# A two-helix minibinder against a Pseudonocardia STAS domain protein

The starting design is a 63-residue minibinder that lays two helices against a STAS domain-containing protein from Pseudonocardia. All structures and binding effects described here are model predictions, not experimental findings.

Target sequence: MEEARPVHPPEPVTSSAREYSRDGLAEMLAVRPAPGLALLMLFGEIDLTGSADVGAWVEGQEADRVVLDLSDVGFVAARAARRLAEAQQTLRRRGSVVRVVVSGNPVLSRVLRLVGSFDLYDSVAAACR

Starting binder sequence: MSKKEIKSMIIALKNIIEILEKIIKKYEKSGGPPPKKVRRLIRILKKLKKYLAAFEEEAKKEK

Co-folded model of the target and the binder:
Amino acid sequence: MEEARPVHPPEPVTSSAREYSRDGLAEMLAVRPAPGLALLMLFGEIDLTGSADVGAWVEGQEADRVVLDLSDVGFVAARAARRLAEAQQTLRRRGSVVRVVVSGNPVLSRVLRLVGSFDLYDSVAAACR
Amino acid sequence: MSKKEIKSMIIALKNIIEILEKIIKKYEKSGGPPPKKVRRLIRILKKLKKYLAAFEEEAKKEK
């Protein structure tokens, strides 16, 4: 899903709608609803095969605030979580604020806390504040 | 988030949702089971509607 040029002040719809998917792999979508904010949505599972692609996608975002929503991700392999931590470090070194949403998934929350210094939130609204 | 940012978010989400609904309705009229890409759009639409509801609620709190 992709839009070319914005009619609105920020580029909310034209900035990106990107599908990265195989059966059983993560689907990735980014929207930029406000200046300097990127909201990244992931669906499905992030296994060993997809970890590099997800990490590269995340660390390539150019925004002052990056909110990564993992609420619809059922499983994240440890290698994928480590790759996300690396992506977070890269973004932070560029000056971005990185926040991660893990609503209602205590197993994923535990994995993320063991792997890195993620700033975890229960909701997208809270993470966007 | 400022009131302006919340309102911009709501507008952006409504625009994306409207586009996706038109695309999905086009396939519903064609009949048959929706293609894999359309099923993905339906998942995205449900998620965006959840975001919209959350930001609309946030806008109420800021007033």
């Amino acid at each position: 899903m992709e839009e070319a040029r914005p009619v609105h002040p920020p580029e909310p719809v034209t900035s990106s709608a990107r599908e990265y998917s195989r059966d059983g792999l993560a689907e990735m979508l980014a929207v930029r609803p406000a200046p300097g904010l990127a909201l990244l949505m992931l669906f499905g599972e992030i296994d060993l095969t997809g970890s590099a692609d997800v990490g590269a996608w995340v660390e390539g975002q150019e925004a002052d605030r990056v909110v990564l929503d993992l609420s619809d991700v059922g499983f994240v392999a440890a290698r994928a979580a480590r790759r996300l931590a690396e992506a977070q470090q890269t973004l932070r070194r560029r000056g971005s604020v990185v926040r991660v949403v893990v609503s209602g998934n205590p197993v994923l929350s535990r994995v993320l806390r063991l792997v890195g210094s993620f700033d975890l939130y229960d909701s997208v609204a809270a993470a966007c504040r | 988030m400022s009131k302006k940012e919340i309102k911009s978010m709501i507008i952006a989400l409504k625009n994306i949702i409207e586009i996706l609904e038109k695309i999905i309705k086009k396939y519903e009229k064609s009949g048959g089971p929706p293609p894999k890409k359309v099923r993905r759009l339906i998942r995205i639409l449900k998620k965006l509607k959840k975001y919209l509801a959350a930001f609309e609620e946030e806008a109420k709190k800021e007033k």

Binder helix 1 crosses a target loop, with M9 and A12 against target P33, while I16 reaches target V13 and V31. Helix 2 runs along the target's strands, presenting I44, L48 and Y51 to a hydrophobic surface formed by target L29, L39, M41 and F43. Beyond them, binder F55 meets the target helix bearing V124, A125 and C128. Salt bridges border the site, including those from binder K47 to target D69 and D72.

Each design swaps residues in the incumbent, the best binder so far, and is compared with it.

## The charged rim

Design 1 makes K36P+L41S+K47R+E58A, and predicted affinity stays about where it was. Binder R47 keeps the lysine's salt bridge to target D72 but not the one to D69, and A58 gives up the bridge to target R129. Binder positions 36 and 41 have little contact before or after. The binder moves and gains contacts through E5 and M9, which may offset the losses. The start remains the incumbent.

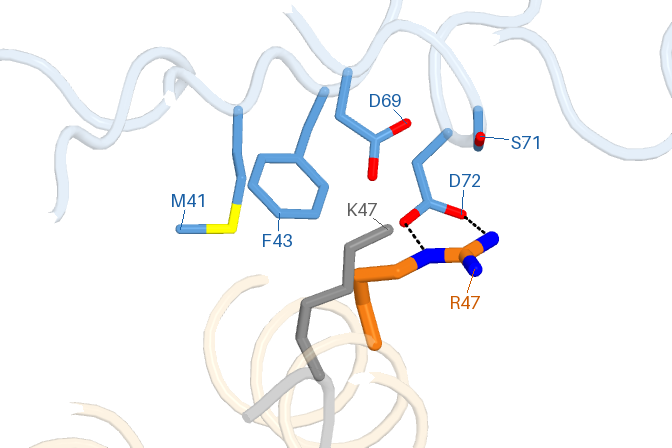
K47R near target F43, D69 and D72, with the old side chain gray, the new one orange and target residues blue. Only one of the repeated predictions is pictured each time, with dashes for its possible hydrogen bonds; some don't hold up in repeat predictions, and the text doesn't count them.

Once E5Q+E58W is in the sequence, computed affinity is essentially unchanged. Binder Q5 loses the salt bridge to target R65, and W58 trades its predecessor's bridge for packing against target C128 and R129. Exposed ion pairs often contribute little, because water solvates the separated charges well.

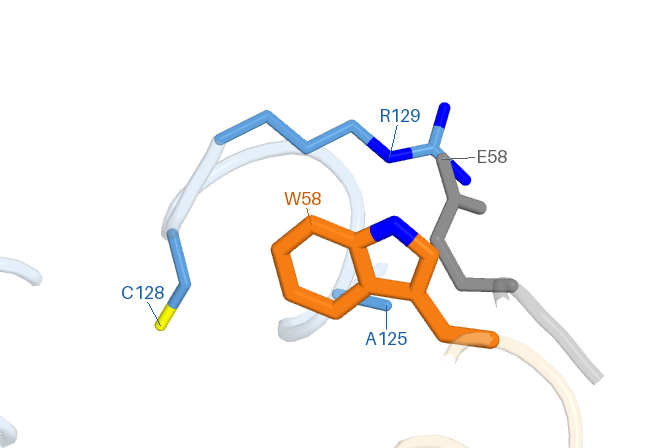
E58W beside target A125, C128 and R129.

With R40H, the binder is expected to bind about as tightly. The arginine rests against target E27, and histidine keeps that contact while adding a hydrogen bond. The new bond may simply replace one that E27 would otherwise make with water.

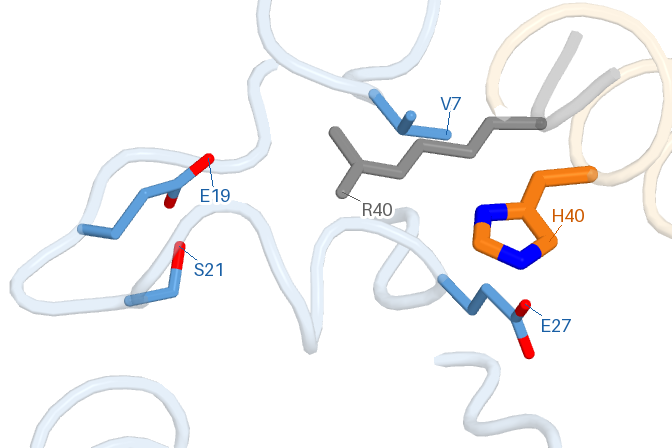
R40H with target E19, S21 and E27.

In design 4, E5R+I44V leaves modelled affinity roughly level. Binder R5 now faces a like charge in target R65, while V44, one carbon smaller than isoleucine, still reaches target L29 and F43. Tolerance of the charge reversal again suggests that the bridge to R65 is dispensable.

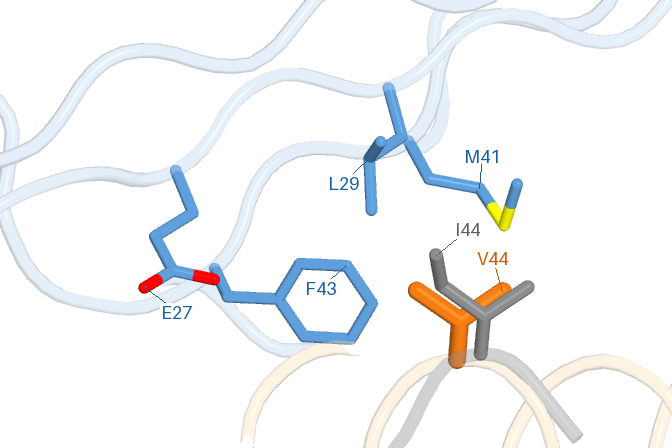
I44V with target L29, M41 and F43.

Once R40N is in place, predicted affinity is much the same. Like histidine, asparagine lies against target E27 and hydrogen bonds to it, while several peripheral contacts rearrange. Binder position 40 seems to accept varied polar side chains. None of these swaps is kept.

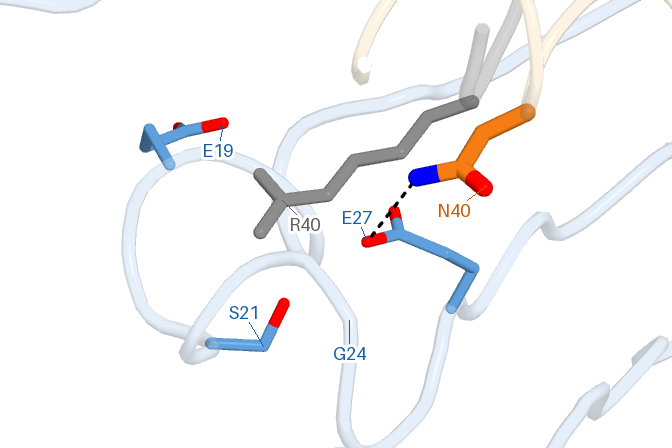
R40N with target E19, S21 and E27.

## The hydrophobic faces of the helices

With I23T+F55L, the binder is expected to bind less tightly, and the pair is dropped. The model cannot place this design reliably, so its contacts are unknown. In the incumbent, I23 lies away from the target, whereas F55 covers target V124, A125 and C128. Leucine may be too small for that patch, although threonine at position 23 could also weaken the binder's own fold.

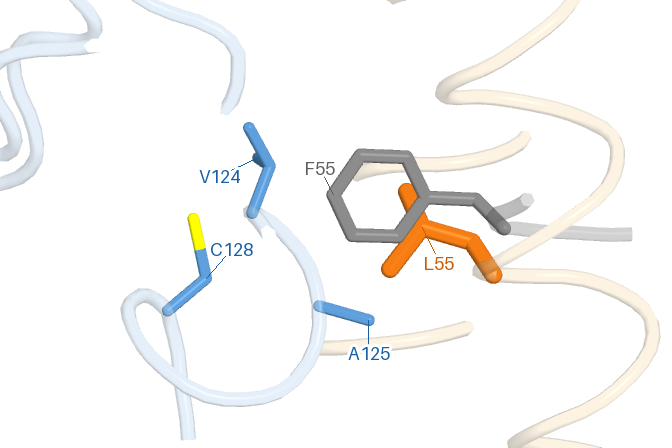
F55L with target V124, A125 and C128.

For N15T+I16L, the prediction is little change in affinity. Binder position 15 stays out of the interface. Where I16 lies against target V13 and V31, L16 only grazes target S15 and V31, so a snug fit here appears to be optional.

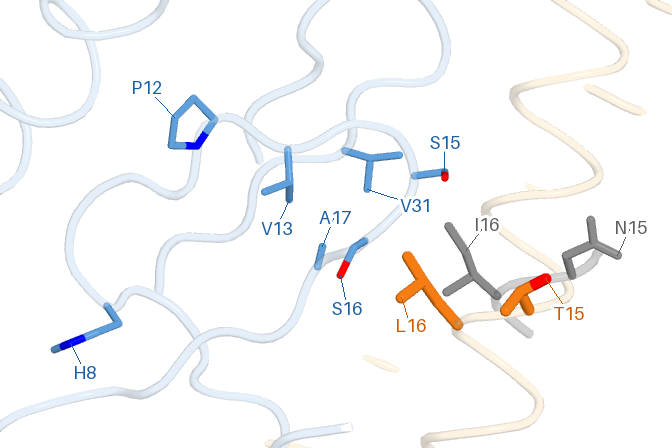
I16L and N15T near target V13, S15 and V31.

Once K36M is introduced, computed affinity holds about steady. The lysine only brushes target D23, and methionine finds no lasting partner, so there is little to lose or gain. The incumbent is still the starting design.

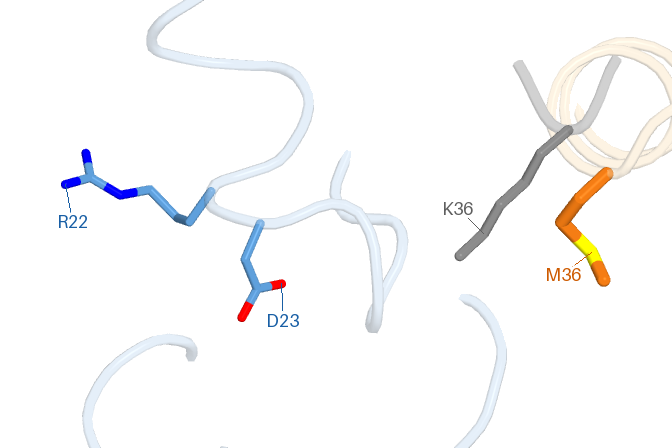
K36M near target R22 and D23.

With M9I, the binder is expected to bind much more tightly, and design 9 becomes the incumbent. Methionine contacts target P33, whereas isoleucine also reaches target A34 and L37. The binder resettles, bringing M1 against target R129 and losing the hydrogen bond from S8 to the backbone of target P33. This lone swap owns the gain, plausibly because a compact, β-branched side chain fits the loop closely and has less flexibility to surrender on binding.

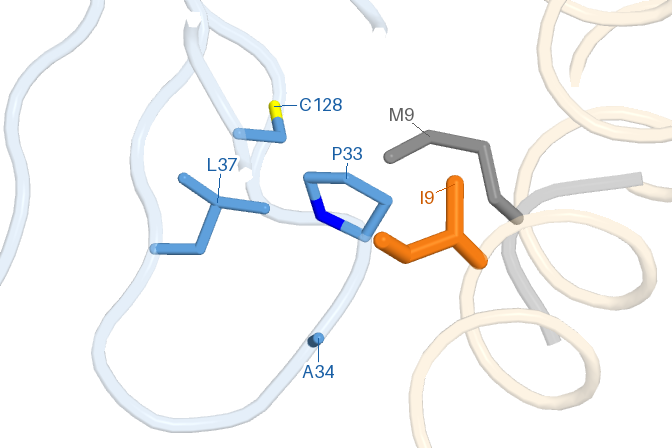
M9I with target P33, A34 and L37.

In design 10, L20W+R43L+A54K+E58M makes predicted affinity fall sharply, and it is discarded. Binder W20 gains contact with target P12 and L29, L43 loses a light touch on target F43, and K54 only skims target A125. Binder M58 replaces a salt bridge with packing, and K47 loses a hydrogen bond to target S71 as the binder moves. The bulky tryptophan may disturb the fit, or K54 may be unwelcome near target R129, but neither is tested alone.

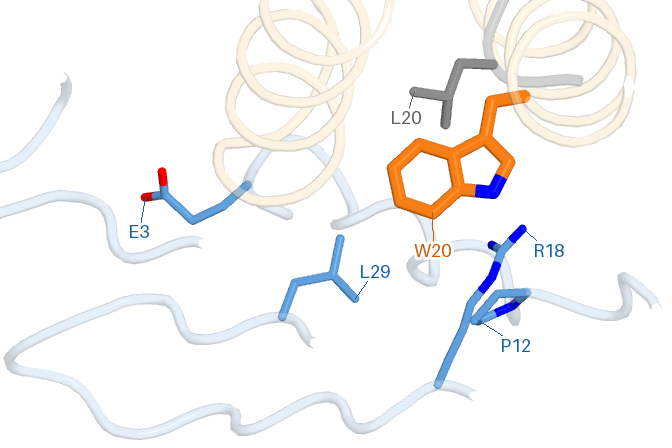
L20W with target P12, R18 and L29.

Once R43M+I44M+F55S+E58D is in the sequence, computed affinity is far lower, and this set is also dropped. No dependable binding arrangement emerges. Binder positions 44 and 58 have tolerated other swaps, so suspicion falls on F55S, which puts a small polar group where a ring covered target V124, A125 and C128. The other swaps may contribute.

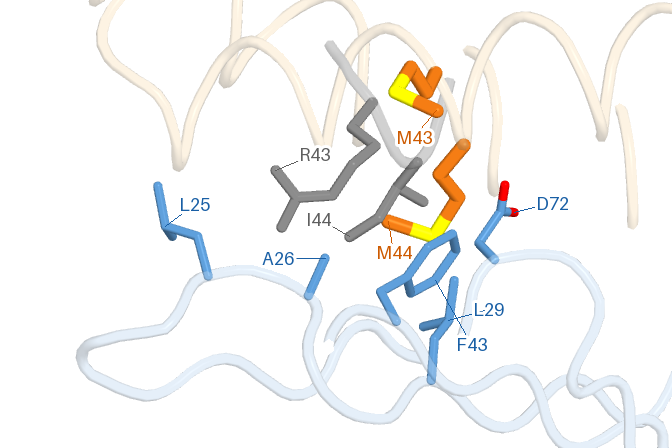
I44M and R43M near target L29, F43 and D72.

## The target's last helix and central strands

With V38E+A54E, the binder is expected to bind more tightly, and both swaps enter the incumbent. Binder position 38 has no regular target contact in either form. A54 merely grazes target A125, but E54 hydrogen bonds to the backbone of target V124 and A125. These residues begin a helix, where free backbone NH groups welcome a carboxylate. Such capping is the likelier source of the gain, although V38E could help indirectly.

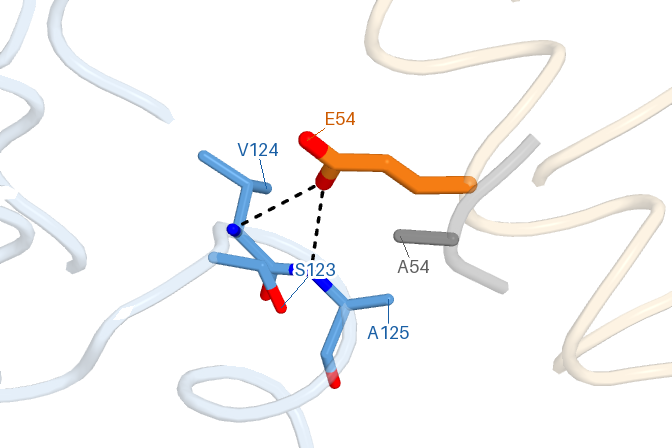
A54E beside target S123, V124 and A125.

In design 13, S8Y+R40N+R43L+Y51F lowers predicted affinity and is set aside. Binder Y8 hardly reaches target P33, and L43 keeps contact with target F43. N40 exchanges the salt bridge that R40 now makes with target E27 for a hydrogen bond. F51 preserves the tyrosine's packing against target L39, M41, D69 and V124 but cannot hydrogen bond to D69. Since R40N alone was tolerated earlier, leaving this aspartate covered without the hydroxyl is a plausible cause.

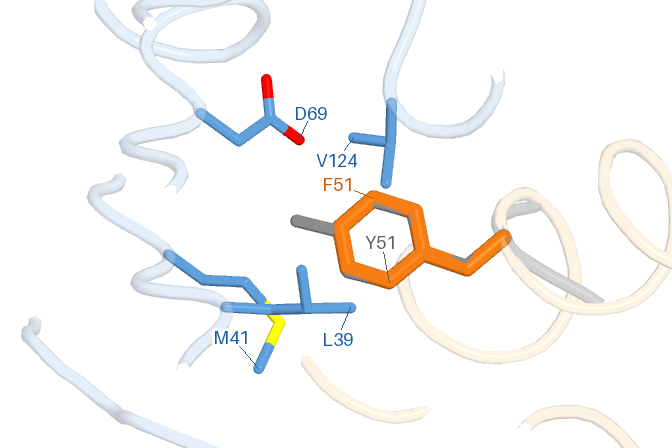
Y51F with target L39, M41, D69 and V124.

Once I9L+A12N+R40K+K47L is in place, modelled affinity is much lower, and the incumbent stands. Binder L9 keeps target P33 but loses A34, giving back contact that isoleucine had won. L47 still touches target M41 and F43 but forfeits the salt bridges to target D69 and D72 and the hydrogen bond to S71. Either loss could matter. New polar links, from N12 to the backbone of target P33 and from K40 to target E19, do not rescue the design.

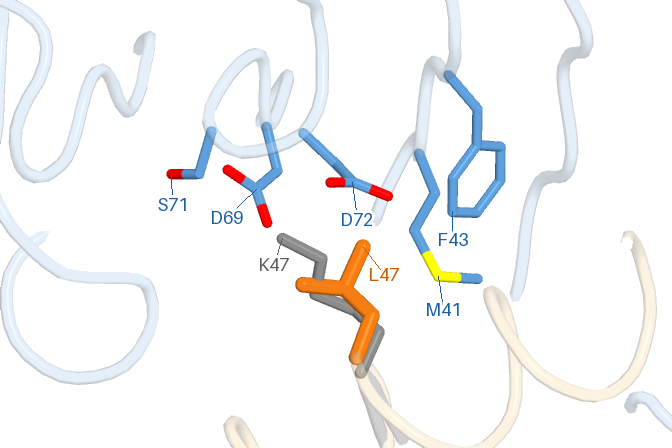
K47L with target F43, D69, S71 and D72.

## The proline loop and its neighboring strands

With S8N+A12D+L41F+E54K, the binder is expected to bind far less tightly, and the swaps are rejected. Its position on the target is too uncertain to read contacts from. Lysine cannot accept the backbone hydrogen bonds that binder E54 receives, and D12 would press a charge against nonpolar target P33. Both are reasonable suspects, while binder positions 8 and 41 have little target contact to lose.

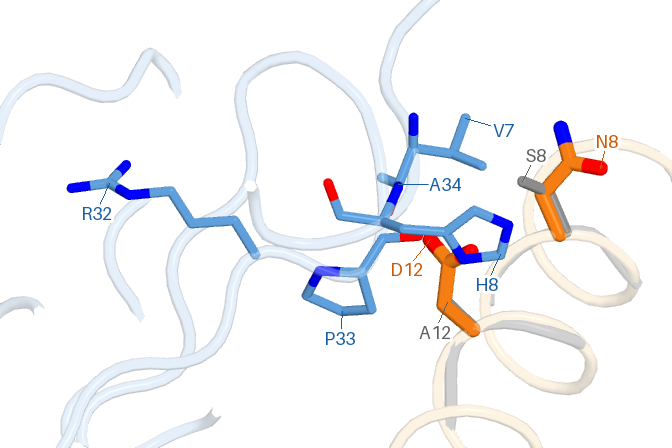
A12D and S8N near target R32, P33 and A34, with the variant laid onto the earlier design's pose.

In design 16, N15K+I16E+L41H+F55L brings a steep drop in predicted affinity and is not kept. Binder E16 gains a salt bridge to target R18 but sets a charge beside hydrophobic target V31. K15 stays clear of the target, and H41 only brushes target Y20. L55 retains target A125 while losing V124 and C128, and binder I9, K47 and E54 also shed contacts. Every design that replaces F55 has fared worse, though always with other swaps present.

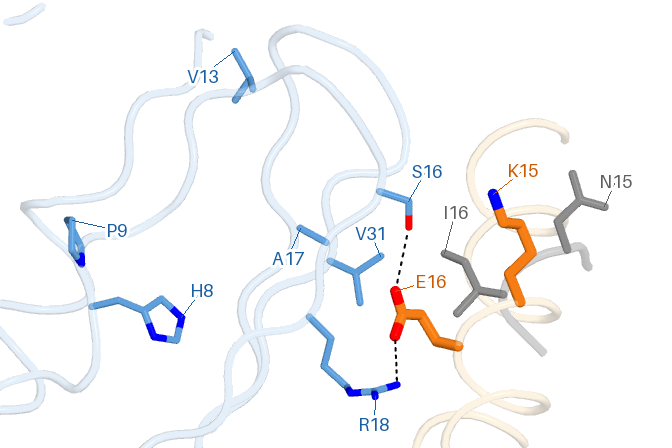
I16E and N15K near target P9, R18 and V31.

Once I19A+K36E+K47R+L48F is in the sequence, computed affinity is higher, and all four swaps join the incumbent. Binder F48 keeps the leucine's contacts with target V31 and M41 and extends to L29, which binder I44 releases. R47 retains the bridge to target D72 but loses the links to D69 and S71. E36 gives up a bridge that K36 had formed with target D23, and position 19 stays outside the interface. Fuller hydrophobic coverage by F48 is the most natural explanation, though no design isolates it.

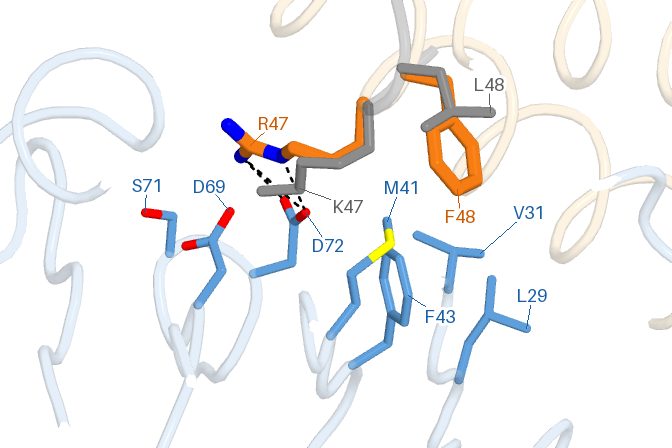
K47R and L48F with target L29, V31, M41, F43 and D72.

With S8I+A12S, the binder is expected to bind about as tightly, so the incumbent stays. Binder I8 makes firmer contact with target A34 as E5 withdraws from it, and S12 sits against target P33 much as alanine does. The result looks like an even exchange.

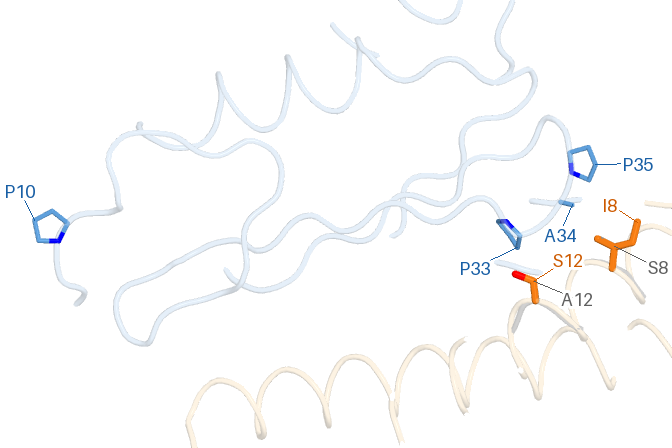
A12S and S8I beside target P33, A34 and P35.

## What the target wants from a binder

The best binder is design 17, which carries M9I+I19A+K36E+V38E+K47R+L48F+A54E. Its interface is modelled with confidence, and it is predicted to bind far more tightly than the start.

Final binder sequence: MSKKEIKSIIIALKNIIEALEKIIKKYEKSGGPPPEKERRLIRILKRFKKYLAEFEEEAKKEK

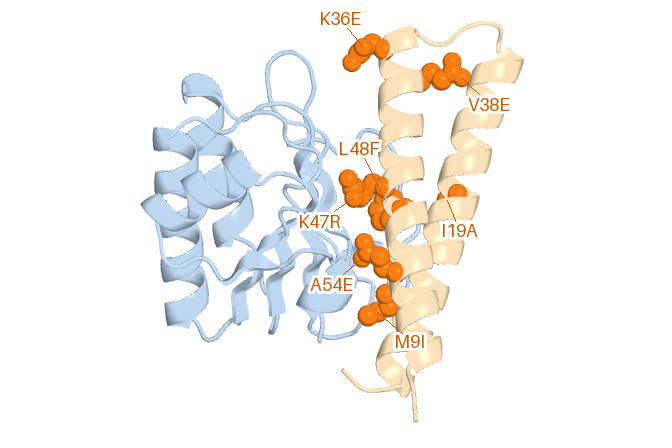
The final complex, with the target pale blue, the binder pale orange and side chains that differ from the start as orange spheres.

The predictions most clearly favor isoleucine at binder position 9, against target P33 and A34, with a small residue such as alanine or serine at 12. Along helix 2 they favor aromatic side chains, on evidence from combined swaps: F48 over target L29, V31 and M41, Y51 with its hydroxyl on target D69, and F55 over target V124, A125 and C128. Two charged residues complete the pattern, a lysine or arginine at binder position 47 for target D72 and a glutamate at 54 for the start of the target helix.

Binder positions 5, 36, 40 and 58 tolerate several kinds of side chain, and extra polar contacts at the rim are no guarantee of a predicted gain. The predictions argue against shrinking F55, removing the hydroxyl of Y51 or the charge at 47, and placing lysine at 54, tryptophan at 20 or acids at 12 and 16. Each of these warnings comes from designs with several swaps, so the blame assigned to any one residue remains an inference.